Edits to a minibinder against a Selenomonas HEPN domain-containing protein

The target was a HEPN domain-containing protein from Selenomonas.

Target sequence: MKQGSRFMNDKRKKLPEMETLRDIAERNLQAAENILRNYPNDDGMLNIVGYHLQQCIELALKHVLETHAVKYPRTHDIDDLLDLLPEACADDFTSVAQYARIISQLESRTRYIKGYRVKLETIKDVLVVAQLTMRRL

Starting binder sequence: NKEKRQKIQRQLPLLIEVLRELLEAIKKAAKSDDDDDEDSEADIAFLISTFPFAADNLLDSIASQ

The two are predicted to dock like this:
Amino acid sequence: MKQGSRFMNDKRKKLPEMETLRDIAERNLQAAENILRNYPNDDGMLNIVGYHLQQCIELALKHVLETHAVKYPRTHDIDDLLDLLPEACADDFTSVAQYARIISQLESRTRYIKGYRVKLETIKDVLVVAQLTMRRL
Amino acid sequence: NKEKRQKIQRQLPLLIEVLRELLEAIKKAAKSDDDDDEDSEADIAFLISTFPFAADNLLDSIASQ
Repeated sequence: MKQGSRFMNDKRKKLPEMETLRDIAERNLQAAENILRNYPNDDGMLNIVGYHLQQCIELALKHVLETHAVKYPRTHDIDDLLDLLPEACADDFTSVAQYARIISQLESRTRYIKGYRVKLETIKDVLVVAQLTMRRL
Repeated sequence: NKEKRQKIQRQLPLLIEVLRELLEAIKKAAKSDDDDDEDSEADIAFLISTFPFAADNLLDSIASQ
């Protein structure tokens, strides 16, 4: 049953069956950019921006691991994913490494810490990191 | 101030990386014989829009007391 759709004889194969992790990472970046553009002074929305930036970077790293056939755990921790990167890729993600703890906290703190508000300064830095990351995929 | 130094230690390499990307995009555009190189122009426009985010934060960190 796993391969039933492979034998369709019409144009259904042109329709996307699933987005890749790269595609989903790009959607999270676009969401972060759109929210920041439309709500730059809304502290609650900045938390949402931070969450999406973390998701973008997490999914981008998982995409790289998948393209190199490297297994990875179900984690949101950016350092854990960076540790798994092939040596040949590591130089492409030095800015992710520099911000890894900050990025990981964007997921954990925005979801679980009552009253937490991410600083716009942090959002700007991590946005640049996410944008550079997506350029290098 | 230790916190200030730590911020600059992260922010400076980030700004340098954006500048390196921008320089490479400009070099690529300069070598192109294609009069309508939209990919290179889009890269340059994107990186120009990205630069203030990194630069402003670094400048704020240097100026902070």

All structures and effects on binding described here were estimated by a structure prediction model, and none was measured.

Design 1 combined Glu17Ser and Asp43Leu, and modelled binding fell relative to the parent, the starting binder. Glu17 in the binder's first helix had formed a salt bridge with target Arg136, and Asp43 in the second helix another with target Arg135. The variant could not be placed reliably, plausibly because both charge pairs were gone.

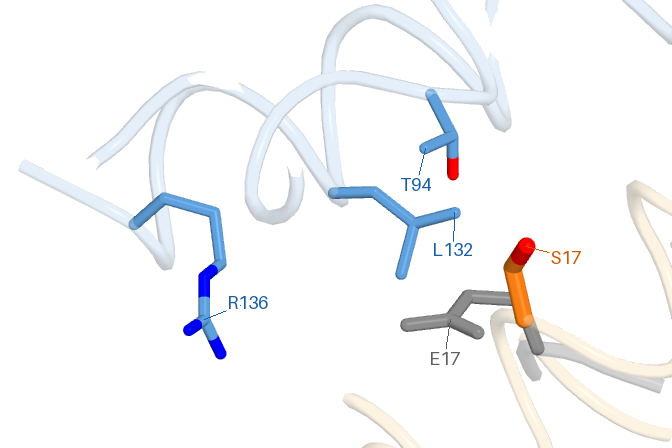
Glu17Ser near target Leu132 and Arg136, with the old side chain in gray, the new one in orange and target residues in blue. These views use one predicted model apiece and draw its polar contacts as dashes; some don't hold up in repeat predictions, and the text doesn't count them.

Applying Glu21Lys and Phe53Leu in design 2 lowered predicted binding. Glu21 had paired with target Arg135 and Arg136, while Phe53 had rested against target Lys124 and Leu127. No dependable pose emerged. A lysine facing two arginines suggested repulsion, but the edits were not separated.

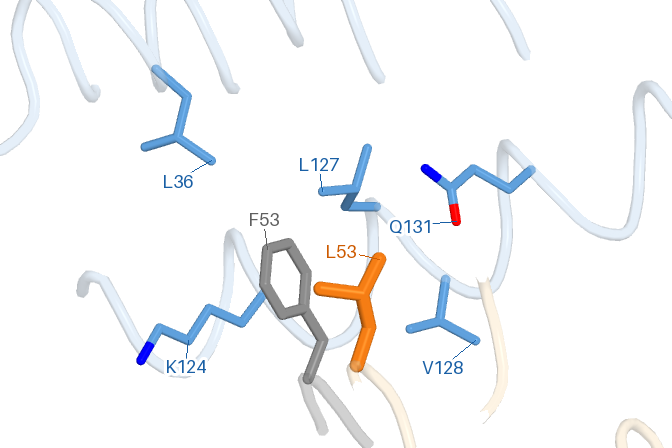
Phe53Leu near target Lys124, Leu127 and Val128.

For design 3, with Arg10Lys, Glu21Leu, Phe53Tyr and Asn57Ser, the expected result was worse binding. Lys10 kept target Tyr99 but lost Ile102, and Leu21 touched target Arg135 without either former salt bridge. Tyr53 retained only target Leu127. Ser57 preserved the hydrogen bonds to target Asp125 and the Glu121 backbone but packed less extensively. Gains elsewhere, including a salt bridge from binder Asp60 to target Lys124, apparently did not compensate.

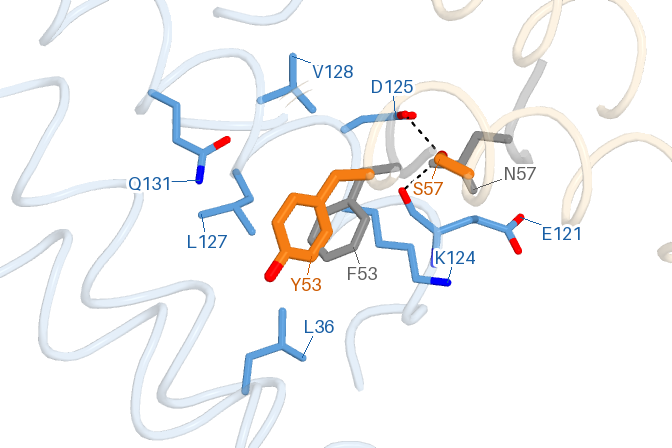
Asn57Ser and Phe53Tyr near target Glu121, Lys124, Asp125 and Leu127.

Predicted binding by design 4, Asn57Arg, trailed that of the parent by a wide margin. Asn57, in the second helix, had packed among target Glu121, Lys124 and Asp125, hydrogen bonding to both acidic residues. The variant's placement was uncertain. Despite those acids, arginine may have been too large, or unwelcome beside the positive Lys124.

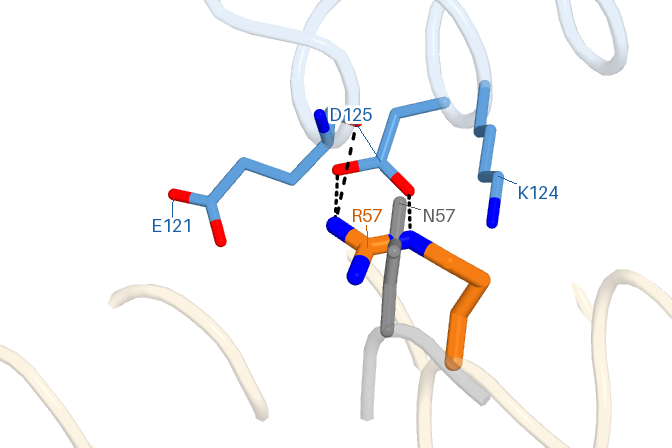
Asn57Arg near target Glu121, Lys124 and Asp125.

Design 5, the Gln11Ser variant, lost much of its predicted affinity. Gln11 had reached from the first helix to hydrogen bond with target Asp125. The model found no convincing complex, and serine was probably too short to span that gap.

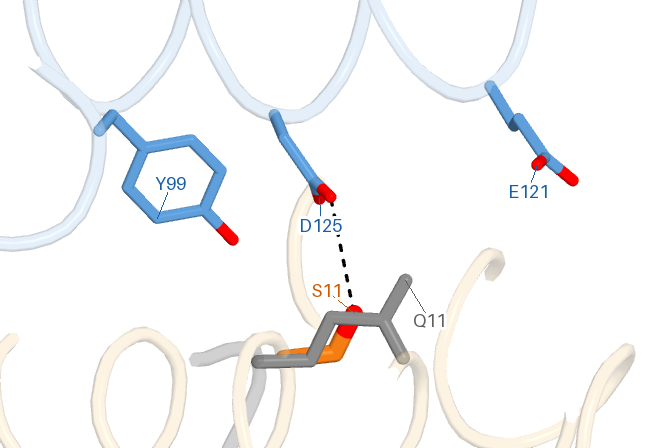
Gln11Ser near target Tyr99, Glu121 and Asp125.

In design 6, Gln11Tyr, the modelled interaction was greatly weakened. Again no reliable pose replaced the one containing the bond to target Asp125. Tyrosine can donate a hydrogen bond, but its ring is bulky and rigid. Together, the two substitutions suggested a need for glutamine's reach and flexibility.

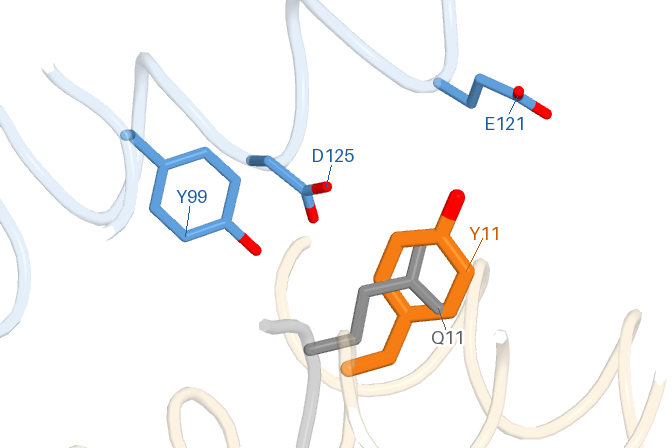
Gln11Tyr near target Tyr99, Glu121 and Asp125.

According to the model, binding moved downward with Val18Tyr in design 7. Val18, in the first helix, had lain against target Leu132, whereas Tyr18 met target Val128 with the binder in a different pose. The ring probably did not fit the original arrangement.

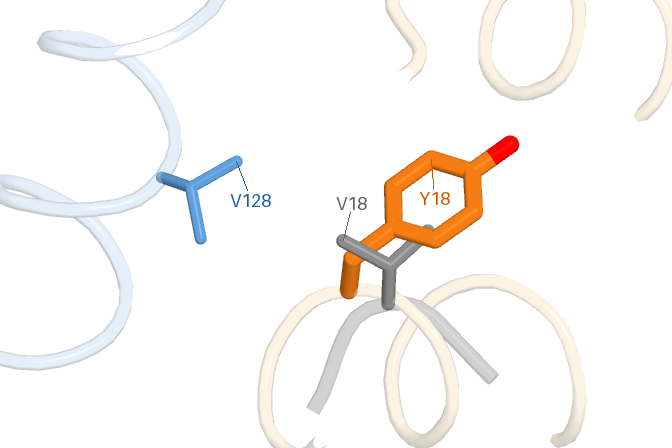
Val18Tyr near target Val128, with the old binder laid onto the new pose.

When Phe53Tyr was applied alone in design 8, predicted binding stayed about level. Tyrosine covered target Lys124 and Leu127 as phenylalanine had, and binder Lys7 gained packing against target Glu121. The added hydroxyl found no hydrogen bond partner on the target, and the parent was retained.

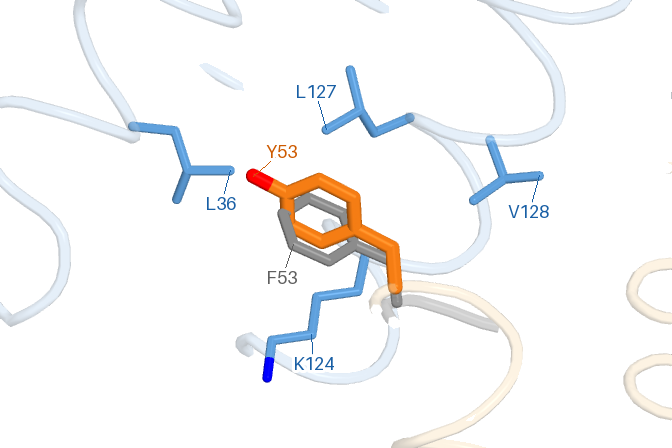
Phe53Tyr near target Lys124, Leu127 and Val128.

The prediction for design 9, Leu47Phe, was poorer binding. Leu47, in the second helix, had touched target Arg135, and phenylalanine reached target Leu132 as well. Binder Lys7 also ceased to sit near the like-charged target Lys119. Both changes looked helpful, so the contacts did not explain the decline.

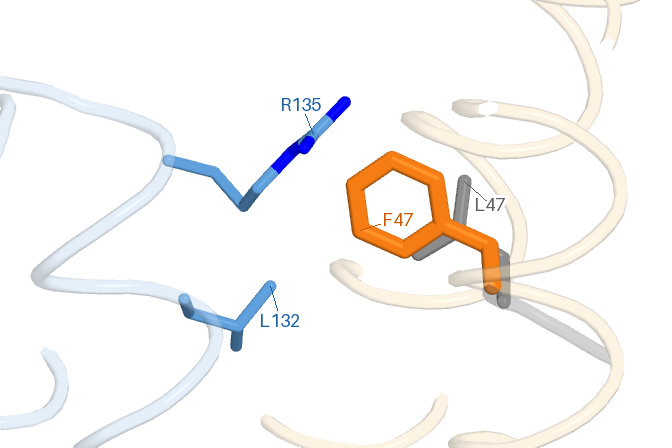
Leu47Phe near target Leu132 and Arg135.

Design 10 carried Thr50Ile and Ala54Leu, and its computed binding fell short of the parent's. Thr50 had packed against target Val128 and hydrogen bonded to target Gln131, while Ala54 only grazed Val128. The variant had no well-defined pose. Losing the hydroxyl, crowding Val128, or both could have been responsible.

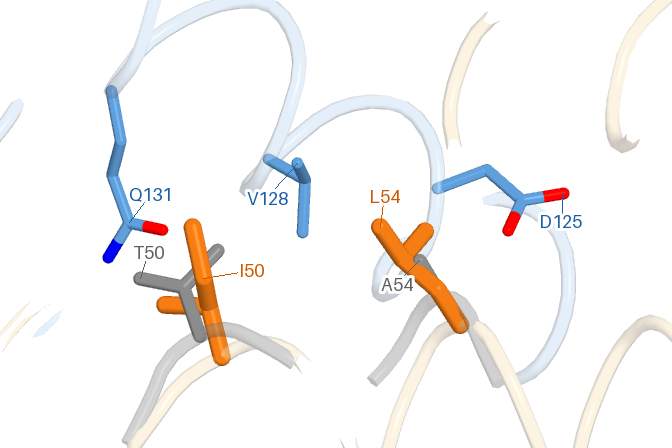
Thr50Ile and Ala54Leu near target Asp125, Val128 and Gln131.

Design 11, the Asp43Ser variant, lost predicted affinity. The salt bridge to target Arg135 became a hydrogen bond, and binder Phe53 lost touch with target Leu127, although binder Lys7 was no longer close to target Lys119. A neutral hydroxyl appeared to be an incomplete substitute for a carboxylate opposite arginine.

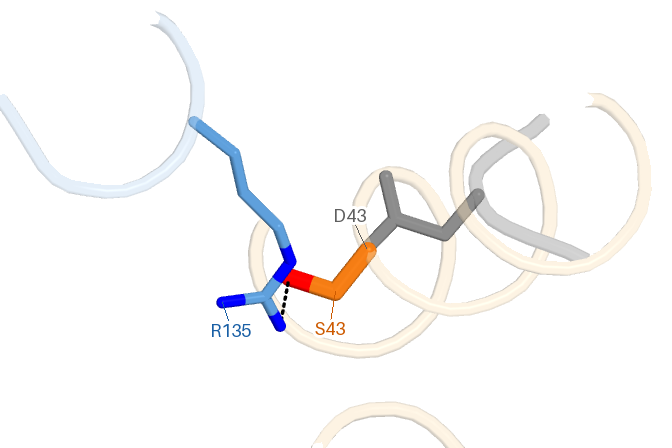
Asp43Ser near target Arg135.

With Leu14Trp in design 12, the predicted interaction was severely weakened. Leu14, in the first helix, had nestled among target Tyr99, Asp125, Val128 and Val129. The model could not settle the variant on the target, suggesting that this largely hydrophobic site had no room for an indole.

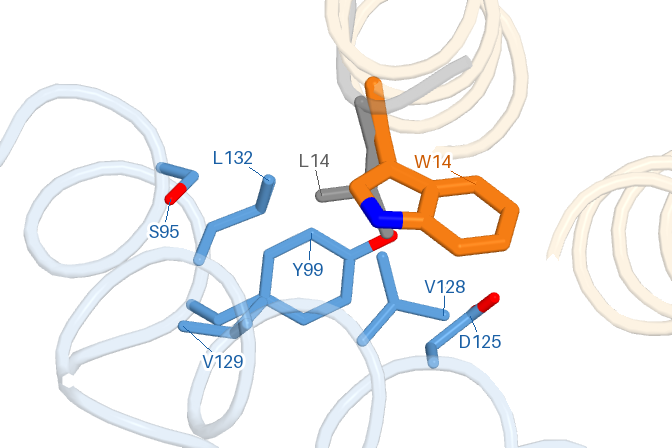
Leu14Trp near target Tyr99, Asp125, Val128 and Val129, with the variant laid onto the parent's pose.

Design 13 brought together Glu17Arg, Glu21Lys, Asp43His and Thr50Leu, and modelled binding dropped sharply. The edits removed all three acids paired with target Arg135 and Arg136, made two of those positions positive, and eliminated the hydroxyl bonded to target Gln131. No trustworthy pose remained. Repulsion was a reasonable explanation, though no single edit could be blamed.

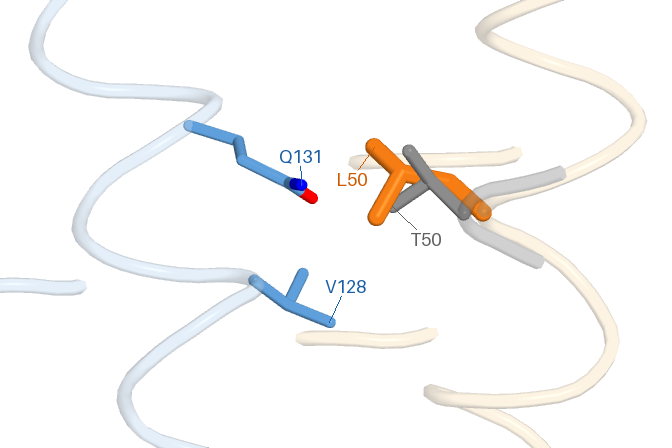
Thr50Leu near target Val128 and Gln131, with the variant laid onto the parent's pose.

Applying Ser61Thr in design 14 raised predicted binding. Ser61, late in the second helix, had made no persistent target contact, and threonine merely brushed target Glu121. So light a contact did little to explain the gain. This design became the parent.

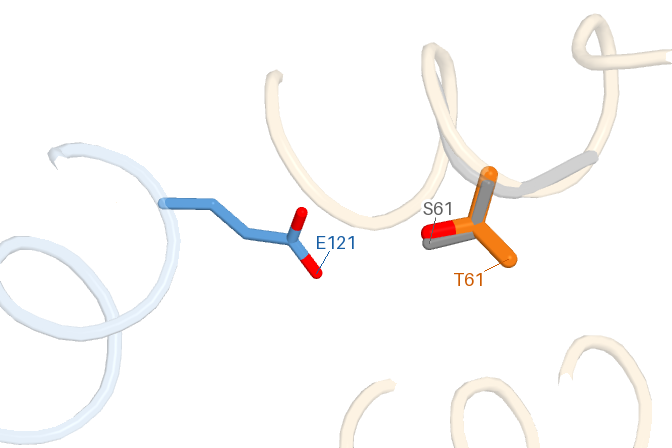
Ser61Thr near target Glu121.

For design 15, Asn57Thr, the model predicted weaker binding. Threonine kept the packing against target Glu121, Lys124 and Asp125 and the hydrogen bond to Asp125, but lost the bond to the Glu121 backbone. A hydrogen bond that binder Gln11 made to Glu121 in the parent also disappeared. These losses may have caused the decline, and the edit was not kept.

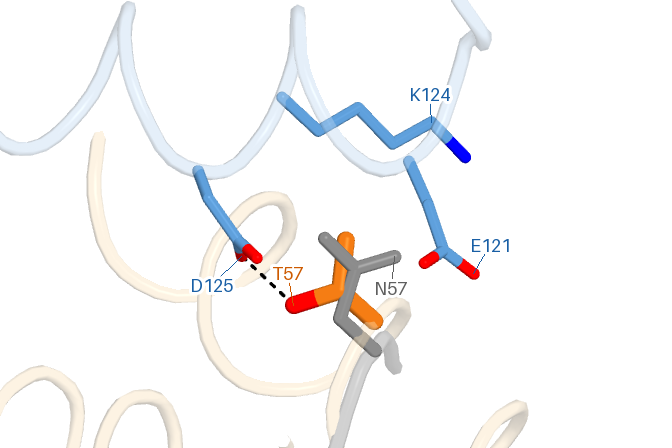
Asn57Thr near target Glu121, Lys124 and Asp125.

Design 16 combined Ala45Ser, Leu47Met, Phe53Ile and Asn57Thr, and its predicted binding far surpassed the parent's. Position 45 stayed out of contact, and Met47 gave up leucine's contact with target Arg135. Ile53 kept target Lys124 and exchanged Leu127 for Val128, a suitable partner for an aliphatic side chain. Thr57 retained only Lys124 packing and the Asp125 hydrogen bond.

The first helix's contacts also changed. Binder Gln9 and Arg10 engaged target Gln98, and Gln11 packed against target Asp125 while losing its bond to Glu121. Binder Leu14 and Glu17 lost target Asp125 and Leu132, respectively. Since Asn57Thr alone had been unfavorable, the gain presumably came from the other edits or the combination. All four were carried forward.

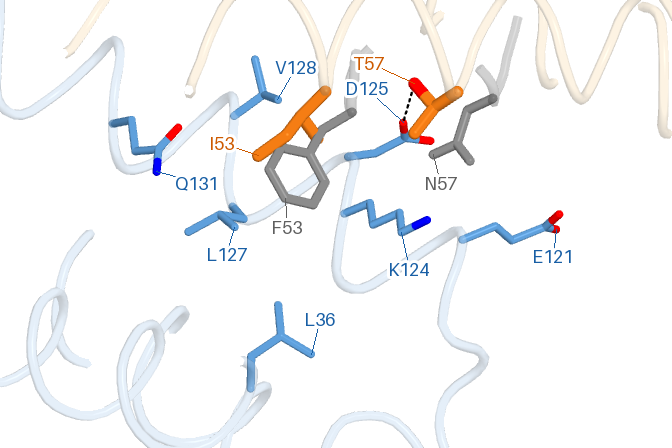
Phe53Ile and Asn57Thr near target Glu121, Lys124, Asp125, Leu127 and Val128.

Design 17, with Glu24Lys and Thr57Gln, gained predicted affinity over this new parent. Neither residue at position 24 made a lasting target contact. Gln57 kept target Lys124 and Asp125 and restored the hydrogen bond to the Glu121 backbone. That bond offered a plausible explanation, but a contribution from Lys24 could not be excluded. Both edits were kept.

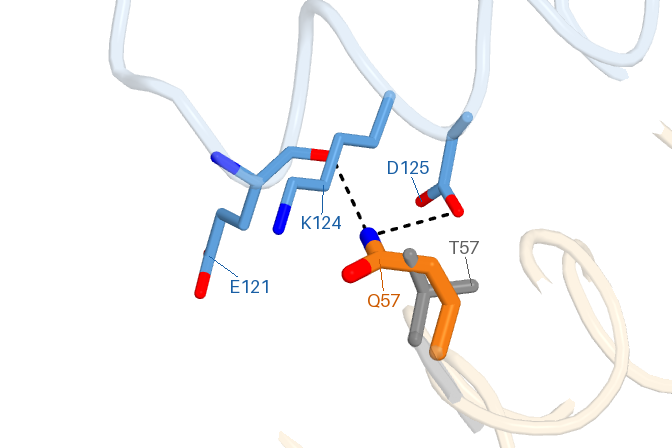
Thr57Gln near target Glu121, Lys124 and Asp125.

Design 17 was the best overall, with a confidently modelled interface and far better predicted binding than the starting binder. It differed from the start by Glu24Lys, Ala45Ser, Leu47Met, Phe53Ile, Asn57Gln and Ser61Thr.

Final binder sequence: NKEKRQKIQRQLPLLIEVLRELLKAIKKAAKSDDDDDEDSEADISFMISTFPIAADQLLDTIASQ

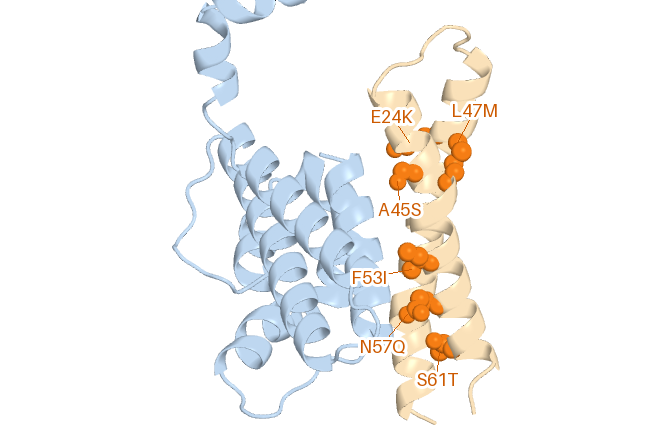
The final complex, with the target in pale blue, the binder in pale orange and side chains that differ from the start as orange spheres.

Overall, the predictions favored a binder with modest hydrophobic side chains between two charged regions of the target. Binder Leu14 suited target Tyr99, Val128 and Val129, while binder Thr50, Ile53 and Ala54 surrounded Val128, with Thr50 also hydrogen bonding to target Gln131. Binder Arg10 covered target Gln98, Tyr99 and Ile102. On one side, target Arg135 and Arg136 were best met by acids at binder positions 17, 21 and 43, although only position 43 was tested alone. On the other, target Glu121 and Asp125 were served by neutral amides at binder positions 11 and 57, with binder Lys7 forming a salt bridge to Glu121 and threonine preferred over serine at 61. The predictions argued against removing the acids, shortening Gln11, placing arginine at 57, or introducing aromatic rings at 11, 14, 18 and 47.